Q: What is the target, and where does the binder sit?

A: The target is serine/threonine-protein kinase ppk5 from sordariomyceta, possibly just one domain of it. The site is a set of helices and adjoining loops, mixing hydrophobic and polar side chains. A 66-residue minibinder lays two helices across it.

Q: Here is the target sequence: MEWDSQIDIWSIGLMVWDLVEGGRLFRAVKGGHLNDEQHLAEMVSLLGPPPKAFLQRSSKCRQYWDSEGEPAKNQSNWIAATQIPVQSLESREKRLNGEDKALMLQFVRKILRWLPEDRSSAQDLFEDKFFTQNM

And the starting binder: DLRDEALEEVLEERARLRKRVKEAEENGDGGDDASPKEIRELMERILLLERIIDKYQRFLAQRAAQ

In silico complex, binder last:
């Protein structure tokens, strides 16, 4: 449950977003203050629902999702009071068009994953088309 | 405006990672010896940040030439 090298990759992805958009991807604010429930709701809207492995790592997830042992579903239901925002990475990206937008979103999606082990390595990201397009 | 702050964050993160590599190479005052794998991973992140900075700086130079 501690910091590891894959958490730093997440921060790098957010830095790229900030450079491209000039604004934060996650607001995570309710009533003028940082709020974990709002942050998780934003993550669900932008990343999709978390995998079971994410939910199983922290008992705090039970505050926000029902049982992860539901065999009939591939995912748990959101049970927290905060409504999942209606948004997507596509709708939030407002500065780029066409192929540039597609490449940026594909790059960011390699990073913004619920599980740290699903995130691309710095080595793979270094070679991404986002950096080499139109050479 | 927020892009200037974002660039500063990238530069600060690169500096933090460079310092972490230096400390790990000096057999770490952080306690444990960093493995060669951990040092390699830190260096890969530094290179990624440098590529991000380079892309952003090229973007700025292109706009200034127009």
């Amino acid at each position: 449950m501690e910091w590891d090298s894959q958490i730093d990759i997440w921060s790098i992805g957010l830095m790229v977003w900030d450079l491209v958009e000039g604004g934060r991807l996650f607001r995570a604010v309710k009533g003028g203050h940082l709020n974990d429930e709002q942050h998780l709701a934003e993550m669900v809207s932008l990343l999709g629902p978390p995998p079971k492995a994410f939910l199983q790592r922290s008992s705090k997830c039970r505050q926000y999702w029902d049982s992860e042992g539901e065999p009939a579903k591939n995912q748990s239901n959101w049970i927290a009071a905060t409504q999942i925002p209606v948004q997507s990475l596509e709708s939030r990206e407002k500065r780029l068009n066409g192929e540039d937008k597609a490449l940026m979103l594909q790059f960011v999606r390699k990073i913004l994953r619920w599980l740290p082990e699903d995130r691309s390595s710095a080595q793979d990201l270094f070679e991404d088309k986002f950096f080499t397009q139109n050479m | 405006d927020l892009r200037d702050e974002a660039l500063e964050e990238v530069l600060e993160e690169r500096a933090r990672l460079r310092k972490r590599v230096k400390e790990a190479e000096e057999n770490g005052d952080g306690g444990d010896d960093a493995s060669p794998k951990e040092i390699r991973e830190l260096m890969e992140r530094i290179l990624l940040l440098e590529r991000i900075i380079d892309k952003y700086q090229r973007f700025l130079a292109q706009r200034a030439a127009q």

How should I read the outcomes?

A: The structures are computed, and every effect on binding is a prediction drawn from them, not a measurement.

Q: The first trial swaps F59M in the binder. What happens?

A: Predicted affinity rises. Phe59, on the second helix, has no steady partner, whereas Met59 grazes target Val20 and Leu96, and binder Lys55 gains a hydrogen bond to target Gln133. Flexible methionine may fit this edge more easily than a rigid ring. This design becomes the running best.

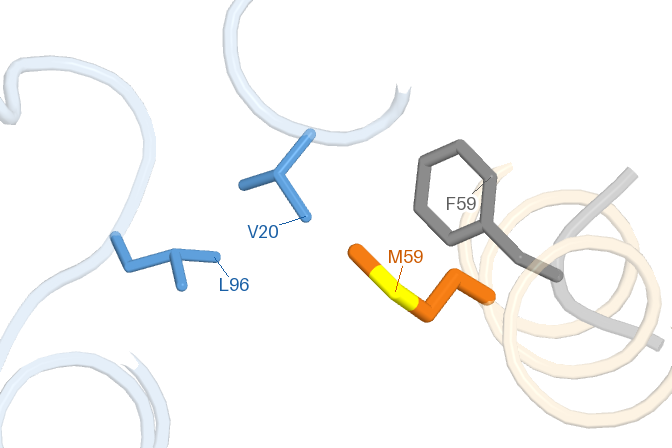
F59M near target Val20 and Leu96, with the old side chain gray, the new one orange and target residues blue. Only one of the repeated predictions is pictured each time, with dashes for its possible hydrogen bonds; only those that persist from model to model count as bonds in the text.

Q: What about L7N with L47Y?

A: The pair underperforms the running best in silico and is dropped. Asn7 brushes target Leu19 and Tyr47 rests on target Phe126, as the leucines do. Elsewhere, hydrogen bonds to target Gly22 and Gln133 vanish while packing on target Met135 appears, so the cause is unclear.

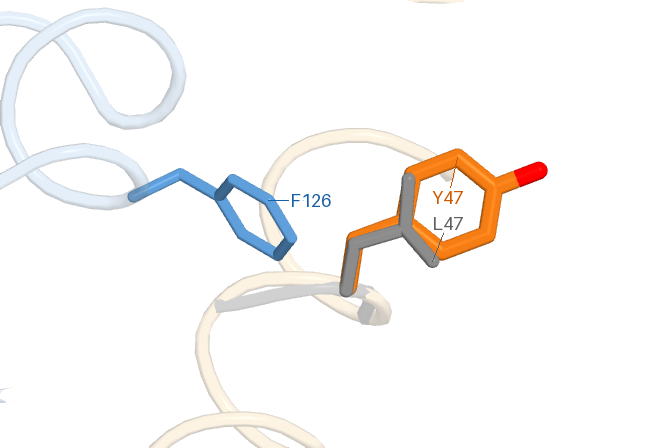
L47Y beside target Phe126.

Q: And E38W with L48W?

A: Computed binding goes down, so neither stays. Position 38 has no steady contact either way. Leu48 sits among target Ile12, Ala122, Leu125 and Phe131; tryptophan keeps these and adds Phe126, which binder Leu47 loses. The bulky ring may shift how the second helix seats.

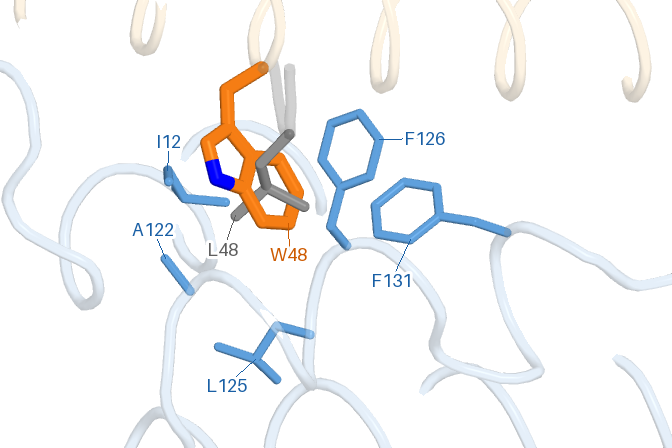
L48W among target Ile12, Ala122, Leu125, Phe126 and Phe131.

Q: How do R3K and L48I fare?

A: That design is inferior by the score and is set aside. Lys3 loses arginine's packing on target Gly22 while staying near the like-charged target Arg95. Ile48 trades target Ala122 for Phe126, and binder Leu49 comes off target Ile12. Either swap could be responsible.

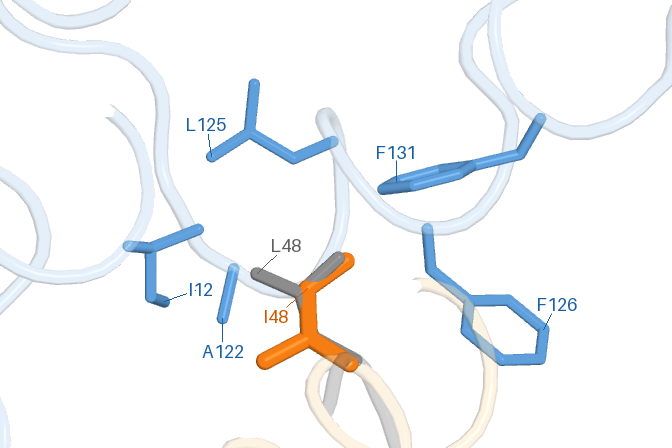
L48I with target Ile12, Ala122, Leu125, Phe126 and Phe131.

Q: What comes of L17F with R51W?

A: Predicted affinity falls sharply, and both are discarded. The variant cannot be placed reliably on the target. Leu17 has no steady contact to lose, but Arg51 lies against target Phe126 and Phe131, hydrogen-bonds to the Phe126 backbone and forms a salt bridge with target Glu127. Losing that combination is a plausible cause, though the trial does not isolate it.

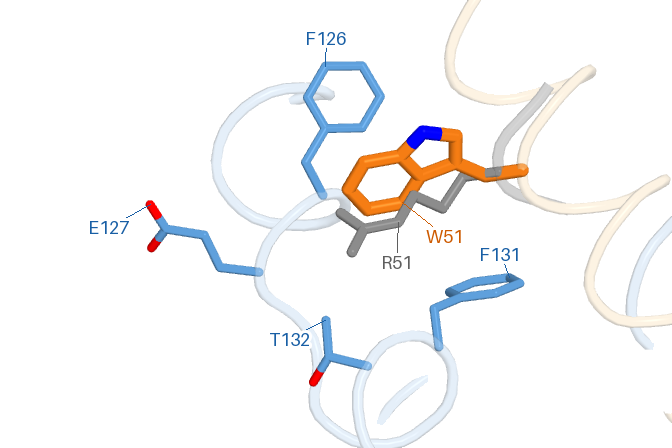
R51W near target Phe126, Glu127 and Phe131.

Q: What do L2N and R3I do?

A: They are predicted to diminish binding and are not kept. At the start of the first helix, Asn2 still hydrogen-bonds to the backbone of target Gly22, and Ile3 still touches that glycine. Farther off, binder Arg63 nears target Arg95, a possible repulsion, and binder Lys55 loses its bond to target Gln133. The local contacts explain little.

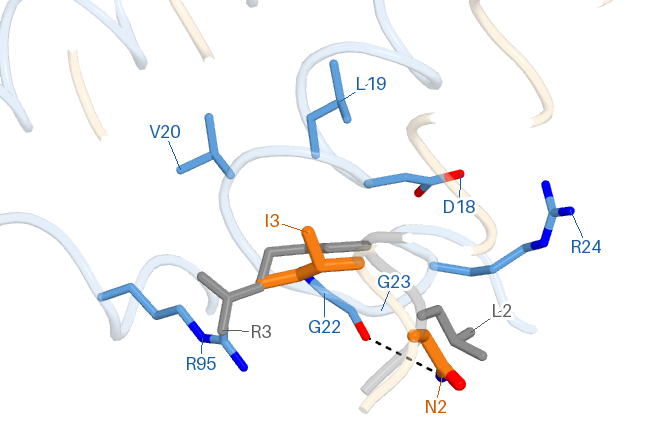
R3I and L2N near target Leu19, Gly22 and Arg95.

Q: And E13R with L17Y?

A: Computed binding goes up, and both join the running best. Arg13 keeps glutamate's packing on target Met15 and adds a hydrogen bond to target Ser11. Tyr17 just reaches target Asp8, where leucine has no steady partner, and binder Met59 settles onto target Val20. A positive residue probably suits the neighborhood of Asp8 better than a negative one, but the credit belongs to the pair.

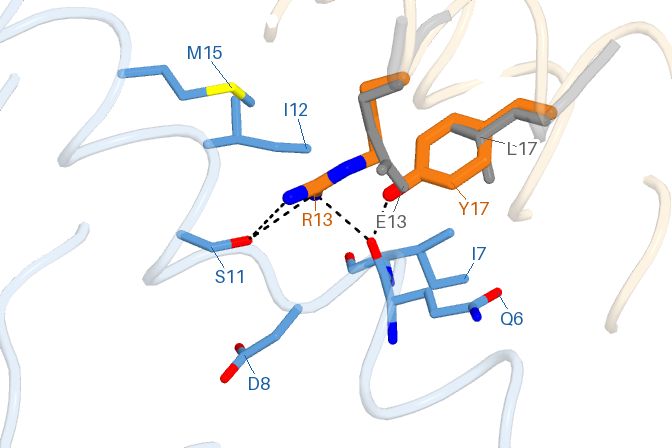
E13R and L17Y with target Asp8, Ser11 and Met15.

Q: What does L48D do alone?

A: It is far inferior by the score, so leucine stays. No dependable bound arrangement emerges. Aspartate would put a charge into the hydrophobic pocket of target Ile12, Ala122, Leu125 and Phe131, where shedding its water is likely to be costly.

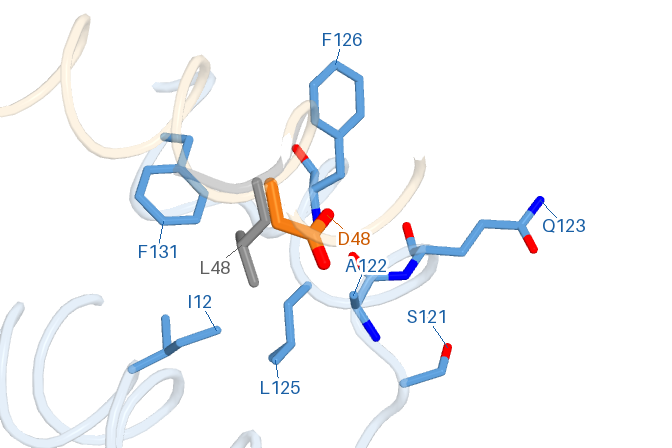
L48D laid onto the earlier design's pose, among target Ile12, Ala122, Leu125 and Phe131.

Q: How about L2Q with R3L?

A: Predicted affinity falls, and the running best stands. Leu2 lies along target Gly22, Gly23 and Arg24, while Arg3 hydrogen-bonds to the backbone of target Leu19 and Val20. Gln2 and Leu3 only skim the target. A leucine side chain cannot donate hydrogen bonds, so this end of the helix probably loses some anchoring.

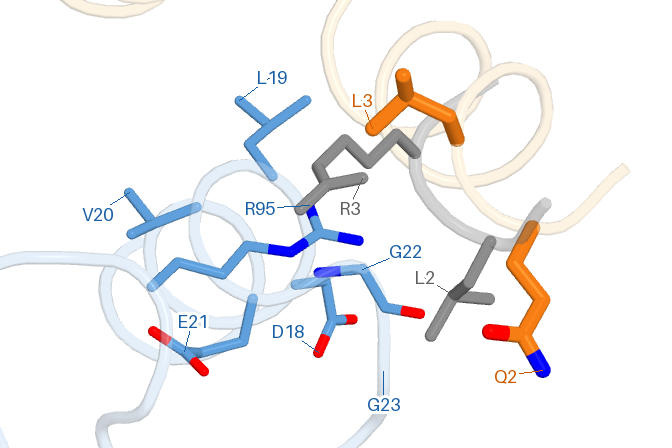
R3L and L2Q near target Leu19, Val20, Gly22 and Gly23.

Q: And R20M with E38L?

A: Computed binding is about level, and neither is adopted. Both positions lean on target Trp3 before and after, suggesting that the carbon stems of arginine and glutamate already serve that ring about as well as hydrophobic side chains do.

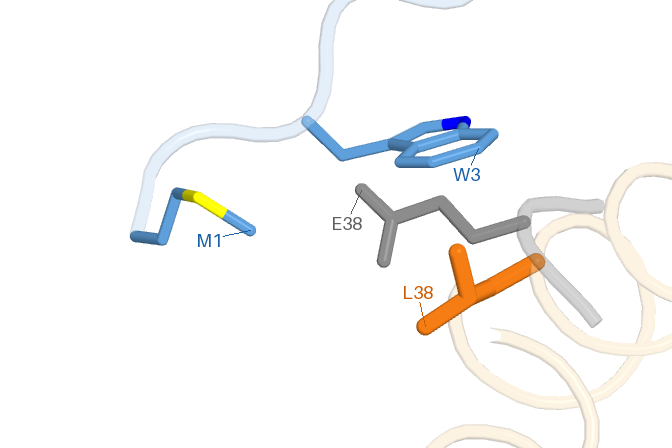
E38L beside target Met1 and Trp3.

Q: What follows from R16T with Y17F?

A: Predicted affinity hardly moves, so Arg16 and Tyr17 remain. Position 16 has no lasting contact in either form, and either ring at 17 only brushes target Asp8. The tyrosine hydroxyl seems to add little in this design.

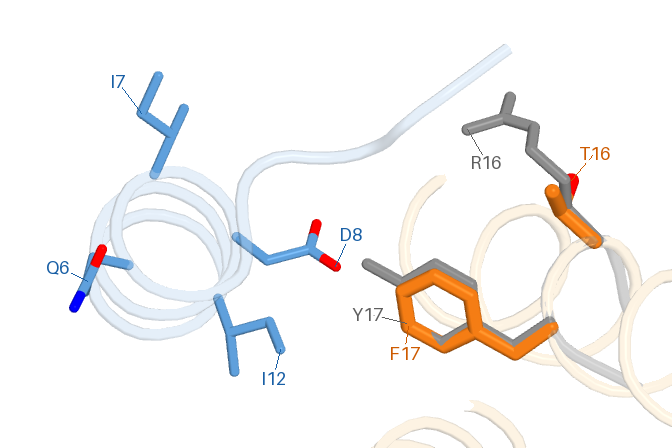
Y17F and R16T near target Gln6, Ile7, Asp8 and Ile12.

Q: What about A6V with R45H?

A: This pair outperforms the running best in silico and is carried forward. Val6 keeps alanine's contacts with target Asp18 and Leu19 and adds Met15. Where Arg45 packs only on target Ile9, His45 nestles among target Trp3, Ser5, Asp8, Ile9 and Ala122 and hydrogen-bonds to Asp8. Binder Tyr17 also gains a hydrogen bond to Trp3 and packs against Asp8. Both swaps appear to improve the fit, and their shares cannot be separated.

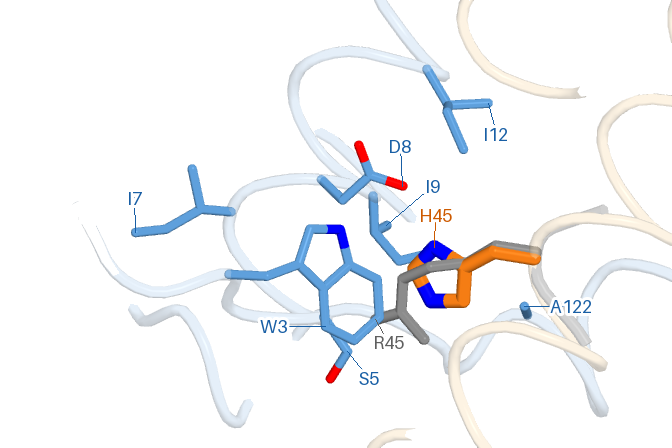
R45H among target Trp3, Ser5, Asp8, Ile9 and Ala122.

Q: How does the trial of L2D and R13S go?

A: Computed binding goes down steeply, and both are rejected. Asp2 makes a backbone hydrogen bond with target Gly22 but gives up leucine's packing along that loop. Ser13 loses arginine's salt bridge to target Asp8, hydrogen bond to Ser11 and packing on Met15, presumably because it is too short. Both losses may matter.

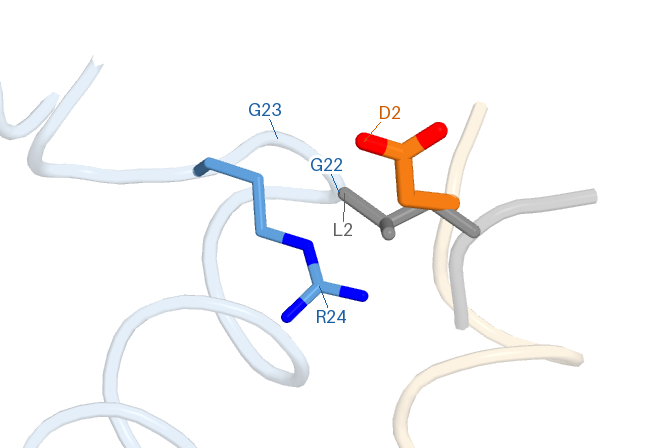
L2D beside target Gly22, Gly23 and Arg24.

Q: And E41L with L48V?

A: The result is about even by the score, leaving the running best unchanged. Leu41 keeps glutamate's contact with target Trp3 but not Ser5, which binder His45 now hydrogen-bonds. Val48 holds target Ile12, Ala122 and Phe131 and trades Leu125 for Phe126. The pocket seems to accept a smaller aliphatic residue, at least in this pairing.

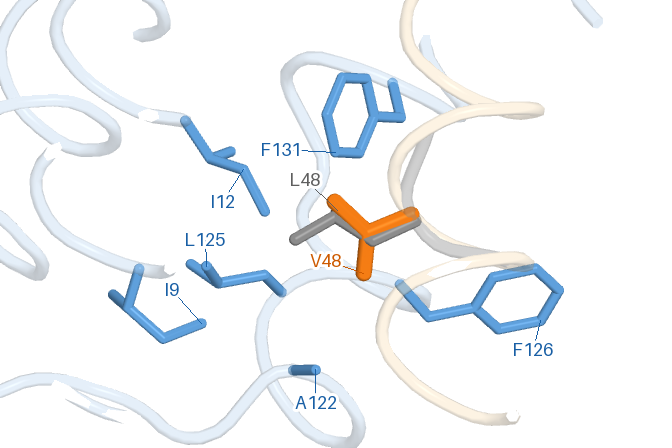
L48V among target Ile12, Ala122, Leu125, Phe126 and Phe131.

Q: What happens with Y17H and H45K?

A: They underperform in silico and are dropped. His17 merely grazes target Asp8, losing tyrosine's hydrogen bonds to it and to target Trp3. Lys45 forms a salt bridge with Asp8 and a hydrogen bond to target Ser5, but lacks histidine's packing on target Trp3, Ile9 and Ala122. The new polar contacts apparently cannot repay the combined losses.

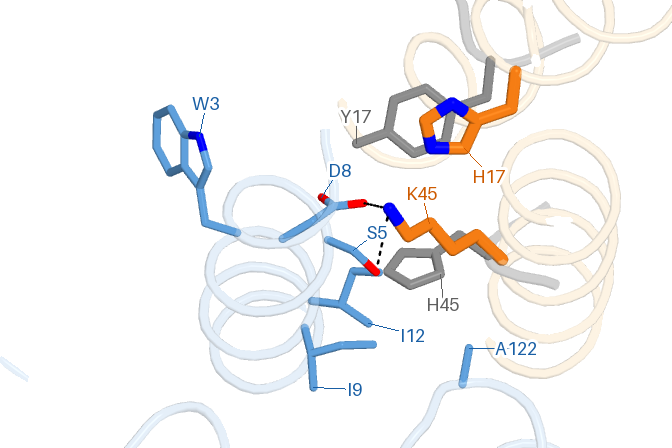
H45K and Y17H near target Trp3, Ser5, Asp8 and Ile9.

Q: What about R3K with L48K?

A: These are predicted to diminish binding greatly, and neither is kept. With no trustworthy placement, the new contacts are unknown. Lys48 would bring charge into the hydrophobic pocket, echoing L48D, while Lys3 may fail to reproduce arginine's hydrogen bonds to the backbone of target Leu19, Val20 and Glu21.

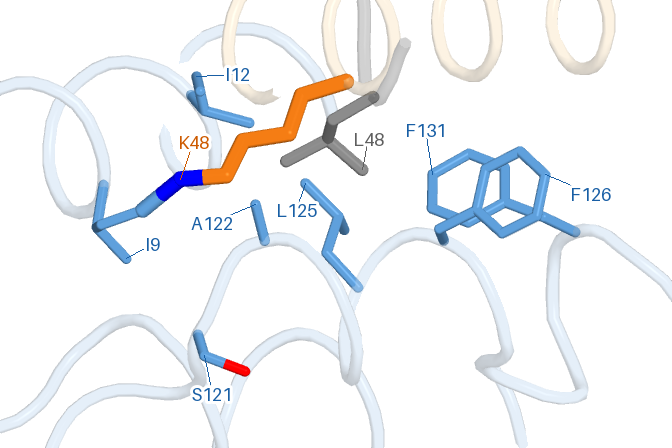
L48K with target Ile12, Ala122, Leu125 and Phe131.

Q: And Y17N by itself?

A: Predicted affinity falls, so tyrosine stays. Tyr17 packs against and hydrogen-bonds to target Trp3 and Asp8, whereas the shorter Asn17 holds on to nothing. Binder His45 also loses its bond to Asp8, and binder Glu38 leaves Trp3, suggesting that tyrosine helps organize its neighbors.

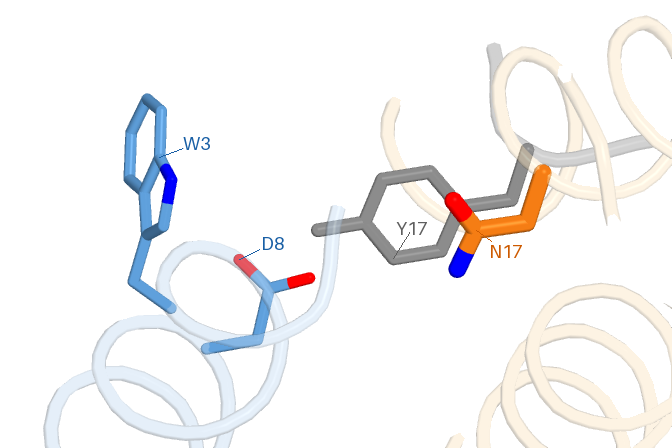
Y17N beside target Trp3 and Asp8.

Q: What does E44L do?

A: Computed binding is essentially unchanged, and the swap is not taken up. Glu44 skims target Ala122 and Gln123, and Leu44 rests more fully on Gln123. Hydrophobic contact with this polar residue seems to offer little.

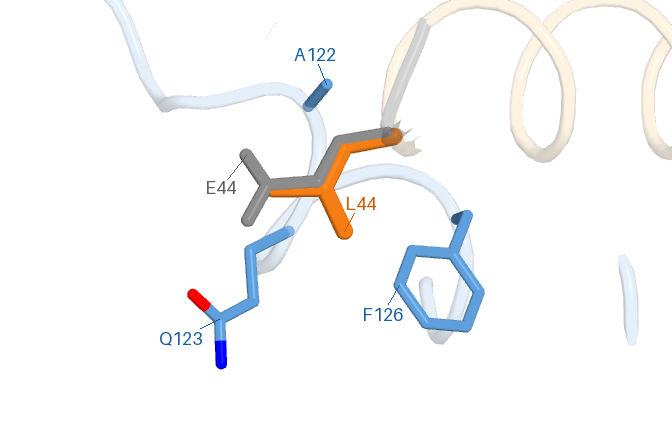
E44L near target Ala122, Gln123 and Phe126.

Q: Which design is best overall?

A: The one carrying A6V, E13R, L17Y, R45H and F59M. It is far superior to the start by the score, and its interface is predicted with confidence. Its sequence is: DLRDEVLEEVLERRARYRKRVKEAEENGDGGDDASPKEIRELMEHILLLERIIDKYQRMLAQRAAQ

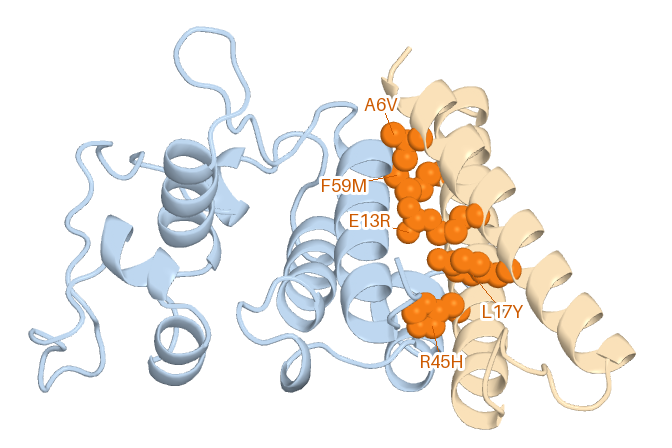
The final complex, with the target pale blue, the binder pale orange and side chains that differ from the start as orange spheres.

Q: What does this target want from a binder?

A: The predictions favor a hydrophobic center. Binder Leu48 fills the pocket of target Ile12, Ala122, Leu125 and Phe131, flanked by binder Leu47, Leu49 and Ile52. Small aliphatic residues at binder positions 6 and 10 cover target Met15, and a flexible methionine at 59 meets target Val20.

Around that center, they favor side chains that both pack and hydrogen-bond. Binder Tyr17 and His45 engage target Trp3 and Asp8. Arginine at 13 reaches target Asp8 and Ser11, and arginine at 51 reaches target Phe126 and Glu127. Binder Arg3, with the hydrophobic Leu2 beside it, holds the target stretch from Leu19 to Arg24. Many of these preferences rest on paired swaps, so individual contributions are inferred.

The clearest thing to avoid is charge at position 48. Designs with tryptophan at 48 or 51, short polar residues at 13 or 17, or replacements for Leu2 or Arg3 also have lower predicted affinity. Extra leucines at 38, 41 or 44 bring no computed gain in the designs tried.